# Fitting a helical minibinder to a bacterial GAF domain protein

The surface that this binder covers lies near the N-terminus of a bacterial GAF domain-containing protein. It consists of a helix bearing both leucines and charged side chains, the loops at either end, and part of a second helical stretch with the loop that follows it.

Target sequence: MFTAQDDLKLALRGLLDQEYDVTANSANFGSLLYHSLPDLNWVGFYWLQDNELVLGAFQGKPACVRIPLGRGVCGTAAATQEPQIVADVHAFPGHIACDADSRSELVLPVIVNNSLLGVLDLDSPIANRFDSQTVTLVSDLLSIWCAHQYANI

The starting minibinder, 76 residues long: SVDMREARRFAARRIAQARRETLPGDLRHLERIYNEFERAARSGDNKRARLLFADLVVDSSDALRRGRAYRARLQQ

Co-folded model of the target and the binder:
């Protein structure tokens, strides 16, 4: 009956409790994901500034600092405002290779009150890492994060 | 806010699973975290308890995965 999903959601809520600094909260969320889910080589946020995504808090190797809208998996998620679930980044048209070790990628747009704020990006060195259960879990966690972070806006 | 009673219940279930399924070195580490978590929770140090709970979730996730991989190799 007890599931890893419930533990992770409770851990996230505990880390966020009574804290509202976006840098701190995004850093802890990325760290929780990076260390709790197996086989990730990068987790982080990109924040929308004008027509481009700018690197936020992350875990992993150094990454691209700026990604134009519509470019790569992250830019496509931002432009379409739809989740991007990429089984093999080498087969993705227009892929931006920020880390040569990445093979699959999950990008979720961060949307609050119908406004795109940025994206949450997860990379794996294993192809097809982001099955529907994982996508659902990360989506639920992002929803919890957004609800807390922007509750008082 | 996080309900500390719920956190303590989840931590207890997580450590019980670890006792059944993790390798001895991993279990020693997890037991230490669990004991510190319980001490912080019982003393009302809720901020420290929440951090320790997150540590328990992170480290036990790795330990459970290692334990499953080890058992799978033995059943080959």
């Amino acid at each position: 009956m007890f599931t890893a999903q419930d533990d992770l959601k409770l851990a996230l809520r505990g880390l966020l409790d009574q804290e509202y600094d976006v840098t701190a909260n995004s850093a802890n969320f990325g760290s929780l994901l990076y260390h709790s889910l197996p086989d990730l080589n990068w987790v982080g946020f990109y924040w929308l500034q004008d027509n481009e995504l700018v690197l936020g808090a992350f875990q992993g190797k150094p990454a691209c600092v700026r990604i134009p809208l519509g470019r790569g998996v992250c830019g496509t998620a931002a432009a379409t405002q739809e989740p991007q679930i990429v089984a093999d980044v080498h087969a993705f048209p227009g892929h931006i290779a920020c880390d040569a070790d990445s093979r699959s990628e999950l990008v979720l747009p961060v949307i609050v009150n119908n406004s795109l704020l940025g994206v949450l990006d997860l990379d794996s060195p294993i192809a097809n890492r982001f099955d529907s259960q994982t996508v659902t879990l990360v989506s639920d966690l992002l929803s919890i994060w957004c609800a807390h972070q922007y509750a008082n806006i | 806010s996080v309900d500390m009673r719920e956190a303590r219940r989840f931590a207890a279930r997580r450590i019980a699973q670890a006792r059944r399924e993790t390798l001895p070195g991993d279990l020693r580490h997890l037991e230490r975290i669990y004991n510190e978590f319980e001490r912080a929770a019982r003393s009302g140090d809720n901020k420290r308890a929440r951090l320790l709970f997150a540590d328990l979730v992170v480290d036990s996730s790795d330990a459970l995965r290692r334990g499953r991989a080890y058992r799978a190799r033995l059943q080959q």

Every structure and outcome here is a prediction, with no measurement behind it. Each variant is compared with the parent sequence, meaning the best design up to that point, and all edits are made in the binder.

## The binder's helices and N-terminus

The bottom line on Ala54Leu, in the binder's third helix, is poorer predicted binding. Leucine adds considerable bulk, but neither parent nor variant can be placed reliably on the target, so no contact explains the loss. Ala54 stays.

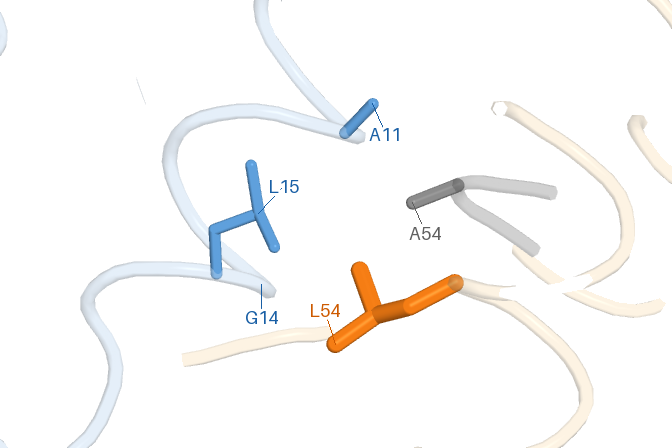
Ala54Leu beside target Ala11, Gly14 and Leu15, with the old side chain in gray, the new one in orange and target residues in blue. Each close-up shows one of several predicted models, with close polar atoms joined by dashes; a bond that most other predictions lack is treated as absent in the text.

With Arg14Trp in the first helix and Phe53Leu in the third introduced together, predicted affinity falls. One edit trades a positive charge for a large ring, and the other removes a ring. The binding geometry is uncertain before and after, and neither edit can be blamed alone. Both are dropped.

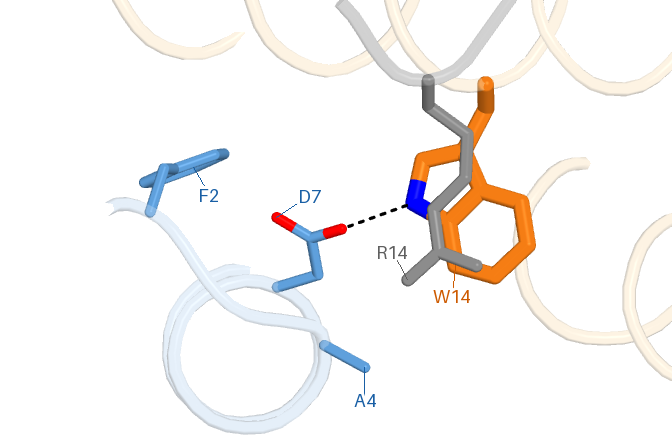
Arg14Trp with target Phe2, Ala4 and Asp7.

As a variant of the parent sequence, Arg65Val is expected to bind about equally well. A short, branched side chain replaces a long, charged one in the third helix, with no trustworthy placement to interpret for either. Arg65 is retained.

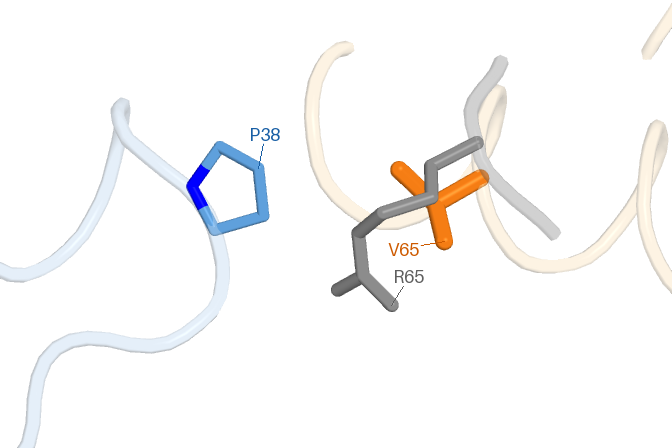
Arg65Val with target Pro38.

For Ser1Glu with Val2Ala, the verdict is essentially unchanged predicted binding. These edits add a negative charge and trim a side chain in the binder's N-terminal loop. How the two proteins meet remains unresolved, and neither edit is kept.

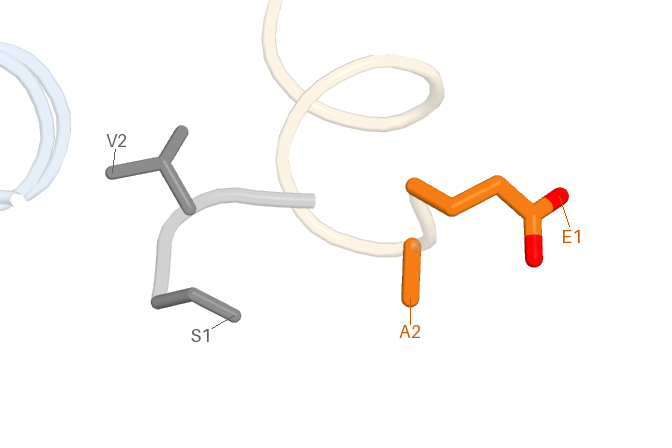
Ser1Glu and Val2Ala, with the old binder laid onto the new pose and no target residue near enough to draw.

With Ala7Val introduced in the first helix, predicted affinity rises sharply. The parent has no dependable placement, whereas the variant settles onto the target with Val7 against target Leu10. Valine's two extra methyl groups plausibly supply a hydrophobic contact that helps locate the whole helix. This variant becomes the parent sequence.

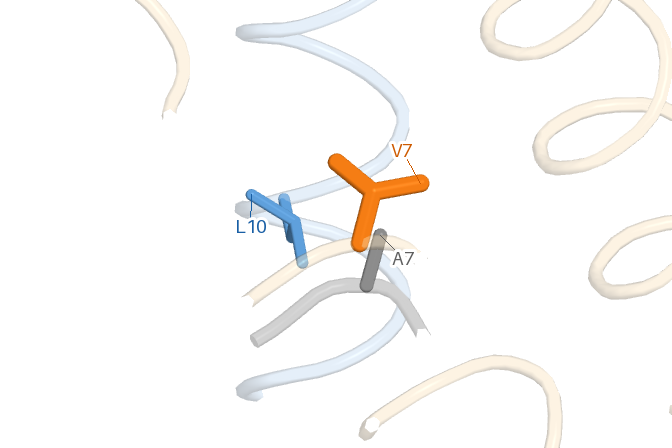
Ala7Val with target Leu10.

## Along the target's N-terminal helix

The variant combining Phe10His and Arg50Asn is a stronger predicted binder than its parent. In the binder's first helix, Phe10 lies against target Asp6, Asp7 and Leu10. His10 keeps the leucine contact and forms a hydrogen bond to Asp7, which suggests that a polar ring suits this partly acidic patch.

In the third helix, Asn50 preserves Arg50's contact with target Gly14 and the hydrogen bond to its backbone, but gives up a salt bridge to target Asp17. Elsewhere, binder Phe53 gains contact with target Asp7, and binder Arg65 loses a hydrogen bond to the backbone of target Ser36. The credit cannot be divided between the two edits, and both are carried forward.

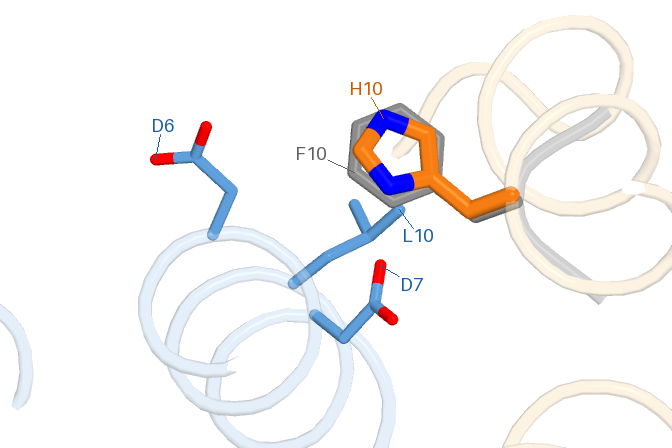
Phe10His with target Asp6, Asp7 and Leu10.

## Around target His35 and Pro38

The net result of Asp62His is about the same predicted binding. Asp62, in the third helix, only grazes target His35, while histidine makes a hydrogen bond to that residue's backbone. A new hydrogen bond need not be a gain, perhaps because its partners must first give up bonds to water. The parent keeps Asp62.

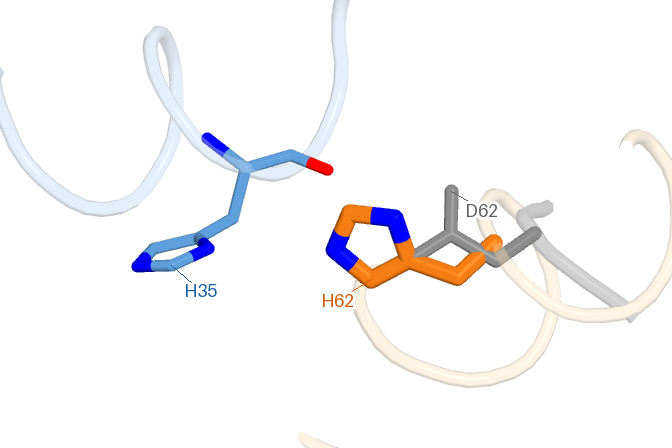
Asp62His with target His35.

Once Arg65Tyr is introduced, computed affinity drops. Arginine rests against target Pro38, but tyrosine finds no lasting partner. A flexible side chain may reach this loop where a rigid ring cannot. Valine's earlier neutral result comes from a parent with no settled placement, which may have had no such contact to lose. Arg65 stays.

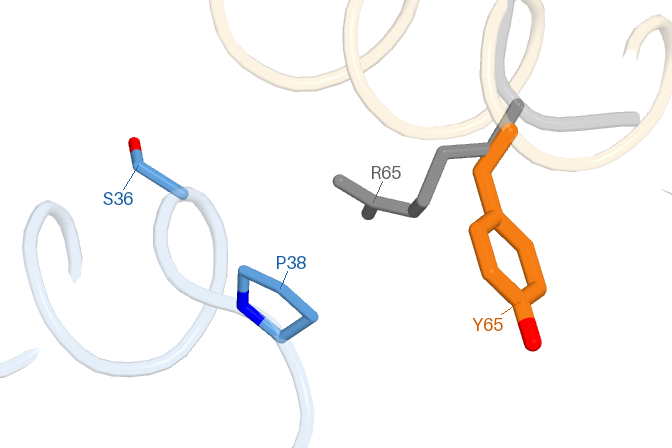
Arg65Tyr with target Ser36 and Pro38.

## Beside target Gly14 and Asp17

Set against the parent sequence, Asn50Lys is a weaker predicted binder. Lysine still touches target Gly14 but loses the hydrogen bond to its backbone. It gains a salt bridge to target Asp17, and binder Glu6 gains another to target Arg13. Exposed ion pairs often return little once desolvation and lost flexibility are paid for, which may be why they do not help here. The edit is discarded.

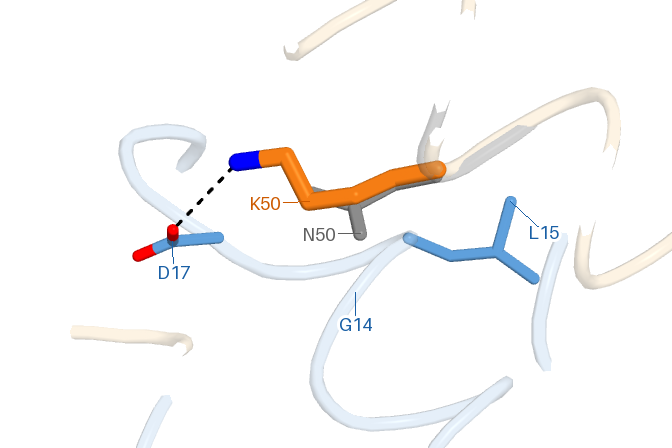
Asn50Lys with target Gly14, Leu15 and Asp17.

The bottom line on Asn50His is that modelled binding is largely unaffected. Histidine also sits against target Gly14 without the backbone hydrogen bond, so losing that bond cannot by itself account for the lysine result. A compact, mostly neutral side chain may simply be easier to accommodate. Asn50 remains in the parent.

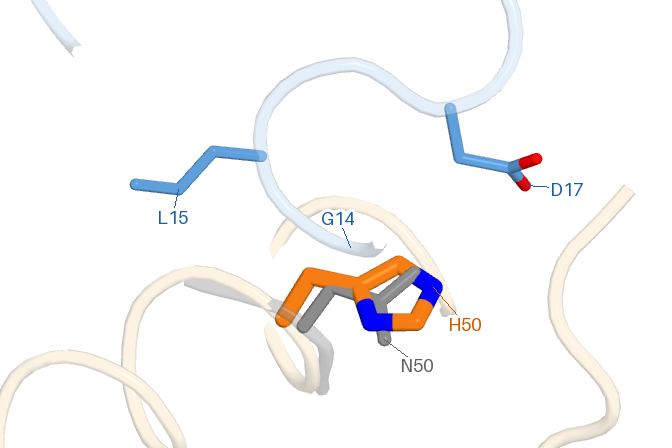
Asn50His with target Gly14, Leu15 and Asp17.

## Target Asp7 and the flanking loops

With Arg14Phe in place, predicted affinity declines. Arg14, in the binder's first helix, lies along target Asp7 and forms a salt bridge with it, whereas phenylalanine hardly reaches the aspartate and cannot balance its charge. That ion pair appears to be useful, and a new hydrogen bond from binder Ser61 to the backbone of target Ser36 does not make up the difference. Arg14 is kept.

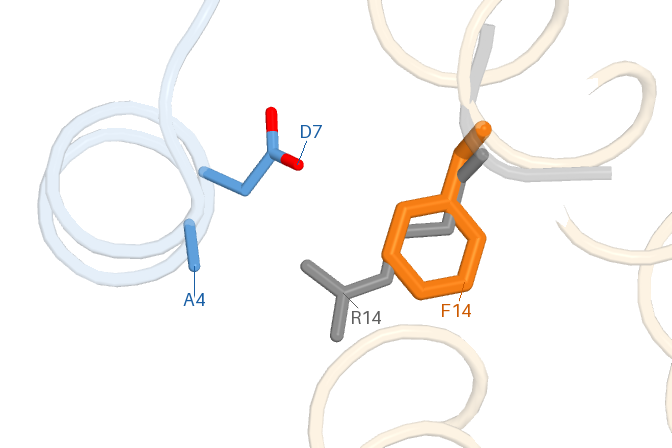
Arg14Phe with target Ala4 and Asp7.

The variant carrying Ser1His and Arg65Phe is expected to bind more weakly than its parent. Binder position 1 only brushes target Asp17 with either side chain, while Phe65 loses arginine's contact with target Pro38 and establishes no other. The resemblance to Arg65Tyr points toward position 65, although this pair does not isolate it. Neither edit is adopted.

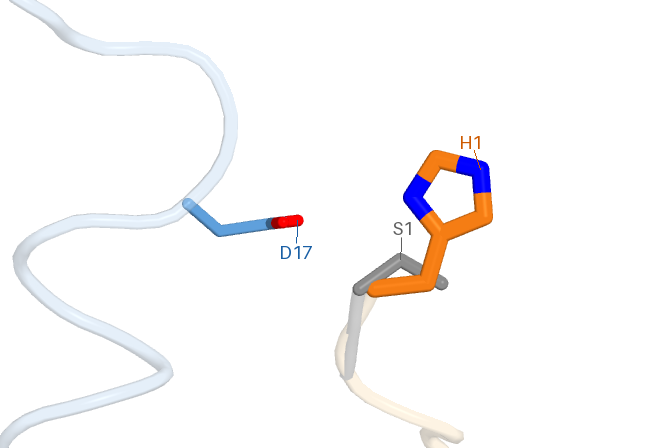
Ser1His with target Asp17.

## Facing the target's leucines

For Ser61Leu, the verdict is improved predicted binding. In the parent, this third-helix serine has no persistent contact with the target, but leucine reaches target Leu8. The likely benefit is the burial of nonpolar surface between two leucines, at a position that previously contributed little. Leu61 joins the parent sequence.

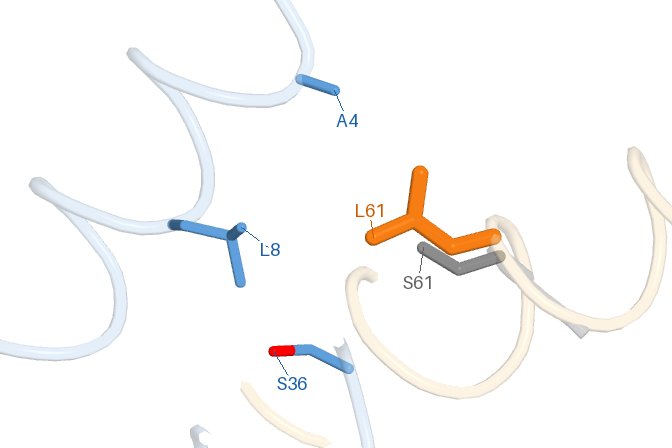
Ser61Leu with target Ala4, Leu8 and Ser36.

With Leu51Ala introduced, predicted affinity holds roughly steady. Both side chains make only glancing contact with target Leu15, so shortening this third-helix residue seems to remove little from the interface. The parent retains Leu51.

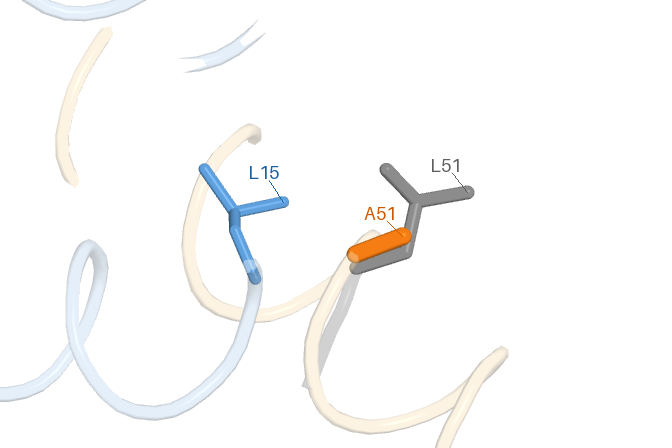
Leu51Ala with target Leu15.

As a variant of the parent sequence, Ala54Gln is a weaker binder in the predictions. Alanine and glutamine both lie against target Leu15, and binder Val58 even gains contact with target Ser36, so the contacts alone do not explain the decline. Because nonpolar leucine also fares worse here, limited room is a more consistent inference than polarity. Ala54 stays.

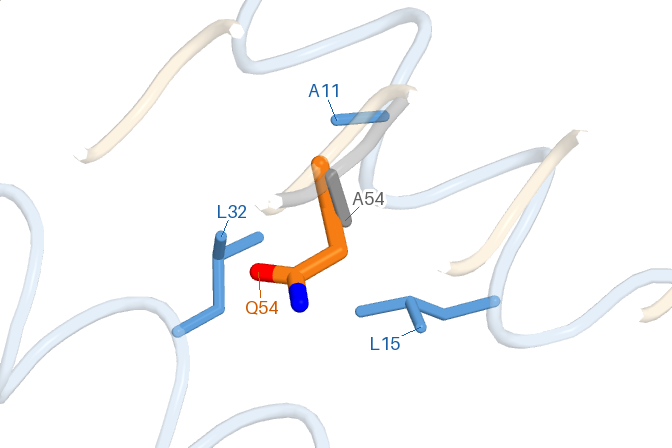
Ala54Gln with target Ala11, Leu15 and Leu32.

The net result of Glu6Tyr with Val7Ser is poorer predicted binding. Both original first-helix residues press against target Leu10, and both replacements merely skim it. Binder Val2 also loses its backbone hydrogen bond to target Asp17, and binder Phe53 loses contact with target Asp7, suggesting a wider loosening. This fits the earlier benefit of valine at position 7, though the tyrosine may share the blame. Both edits are dropped.

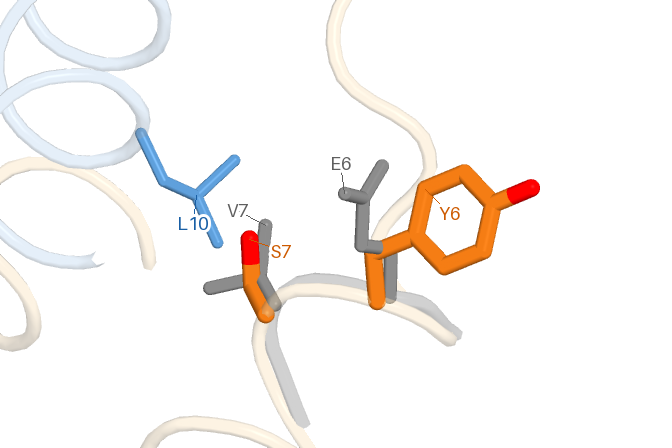
Glu6Tyr and Val7Ser with target Leu10.

## The interface as a whole

The best design carries Ala7Val, Phe10His, Arg50Asn and Ser61Leu. It is predicted to bind far better than the starting design, and its interface is modelled with confidence.

Final sequence: SVDMREVRRHAARRIAQARRETLPGDLRHLERIYNEFERAARSGDNKRANLLFADLVVDSLDALRRGRAYRARLQQ

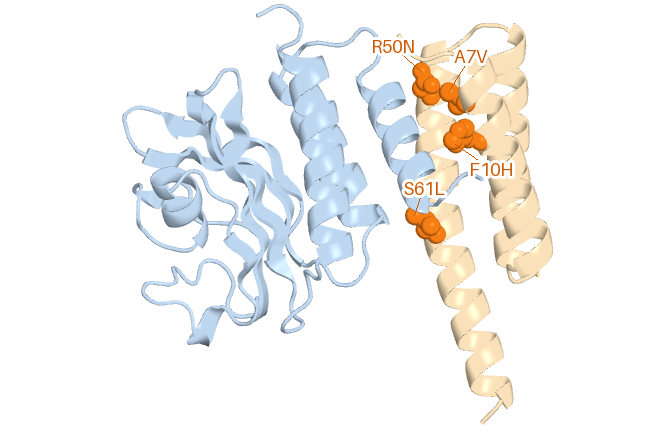
The whole final complex, with the target in pale blue, the binder in pale orange and side chains that differ from the start as orange spheres.

The predictions favor a binder that covers the target's leucines with two helices while offering polar partners to target Asp7. On the first helix, that means a small hydrophobic branch, Val7, alongside Glu6 on target Leu10. It also means a hydrogen-bonding His10 and a positive Arg14 at target Asp7, with binder Arg9, His10 and Arg13 lying against target Phe2. Just ahead of this helix, binder Val2 meets target Arg13 and Asp17.

On the third helix, the predictions favor asparagine or histidine at position 50 over target Gly14, a small Ala54 against target Leu15, and a hydrophobic Leu61 beside Val57 on target Leu8. Binder Phe53 spans target Asp7, Leu10 and Ala11, and binder Val58 meets target His35. The long, flexible Arg65 reaches target Pro38 and, in the final model, again forms a hydrogen bond to the backbone of target Ser36.

The changes to avoid, as far as these predictions go, are extra bulk at binder position 54, aromatic rings at 14 or 65, lysine at 50, and replacements at 6 and 7 that loosen the hold on target Leu10.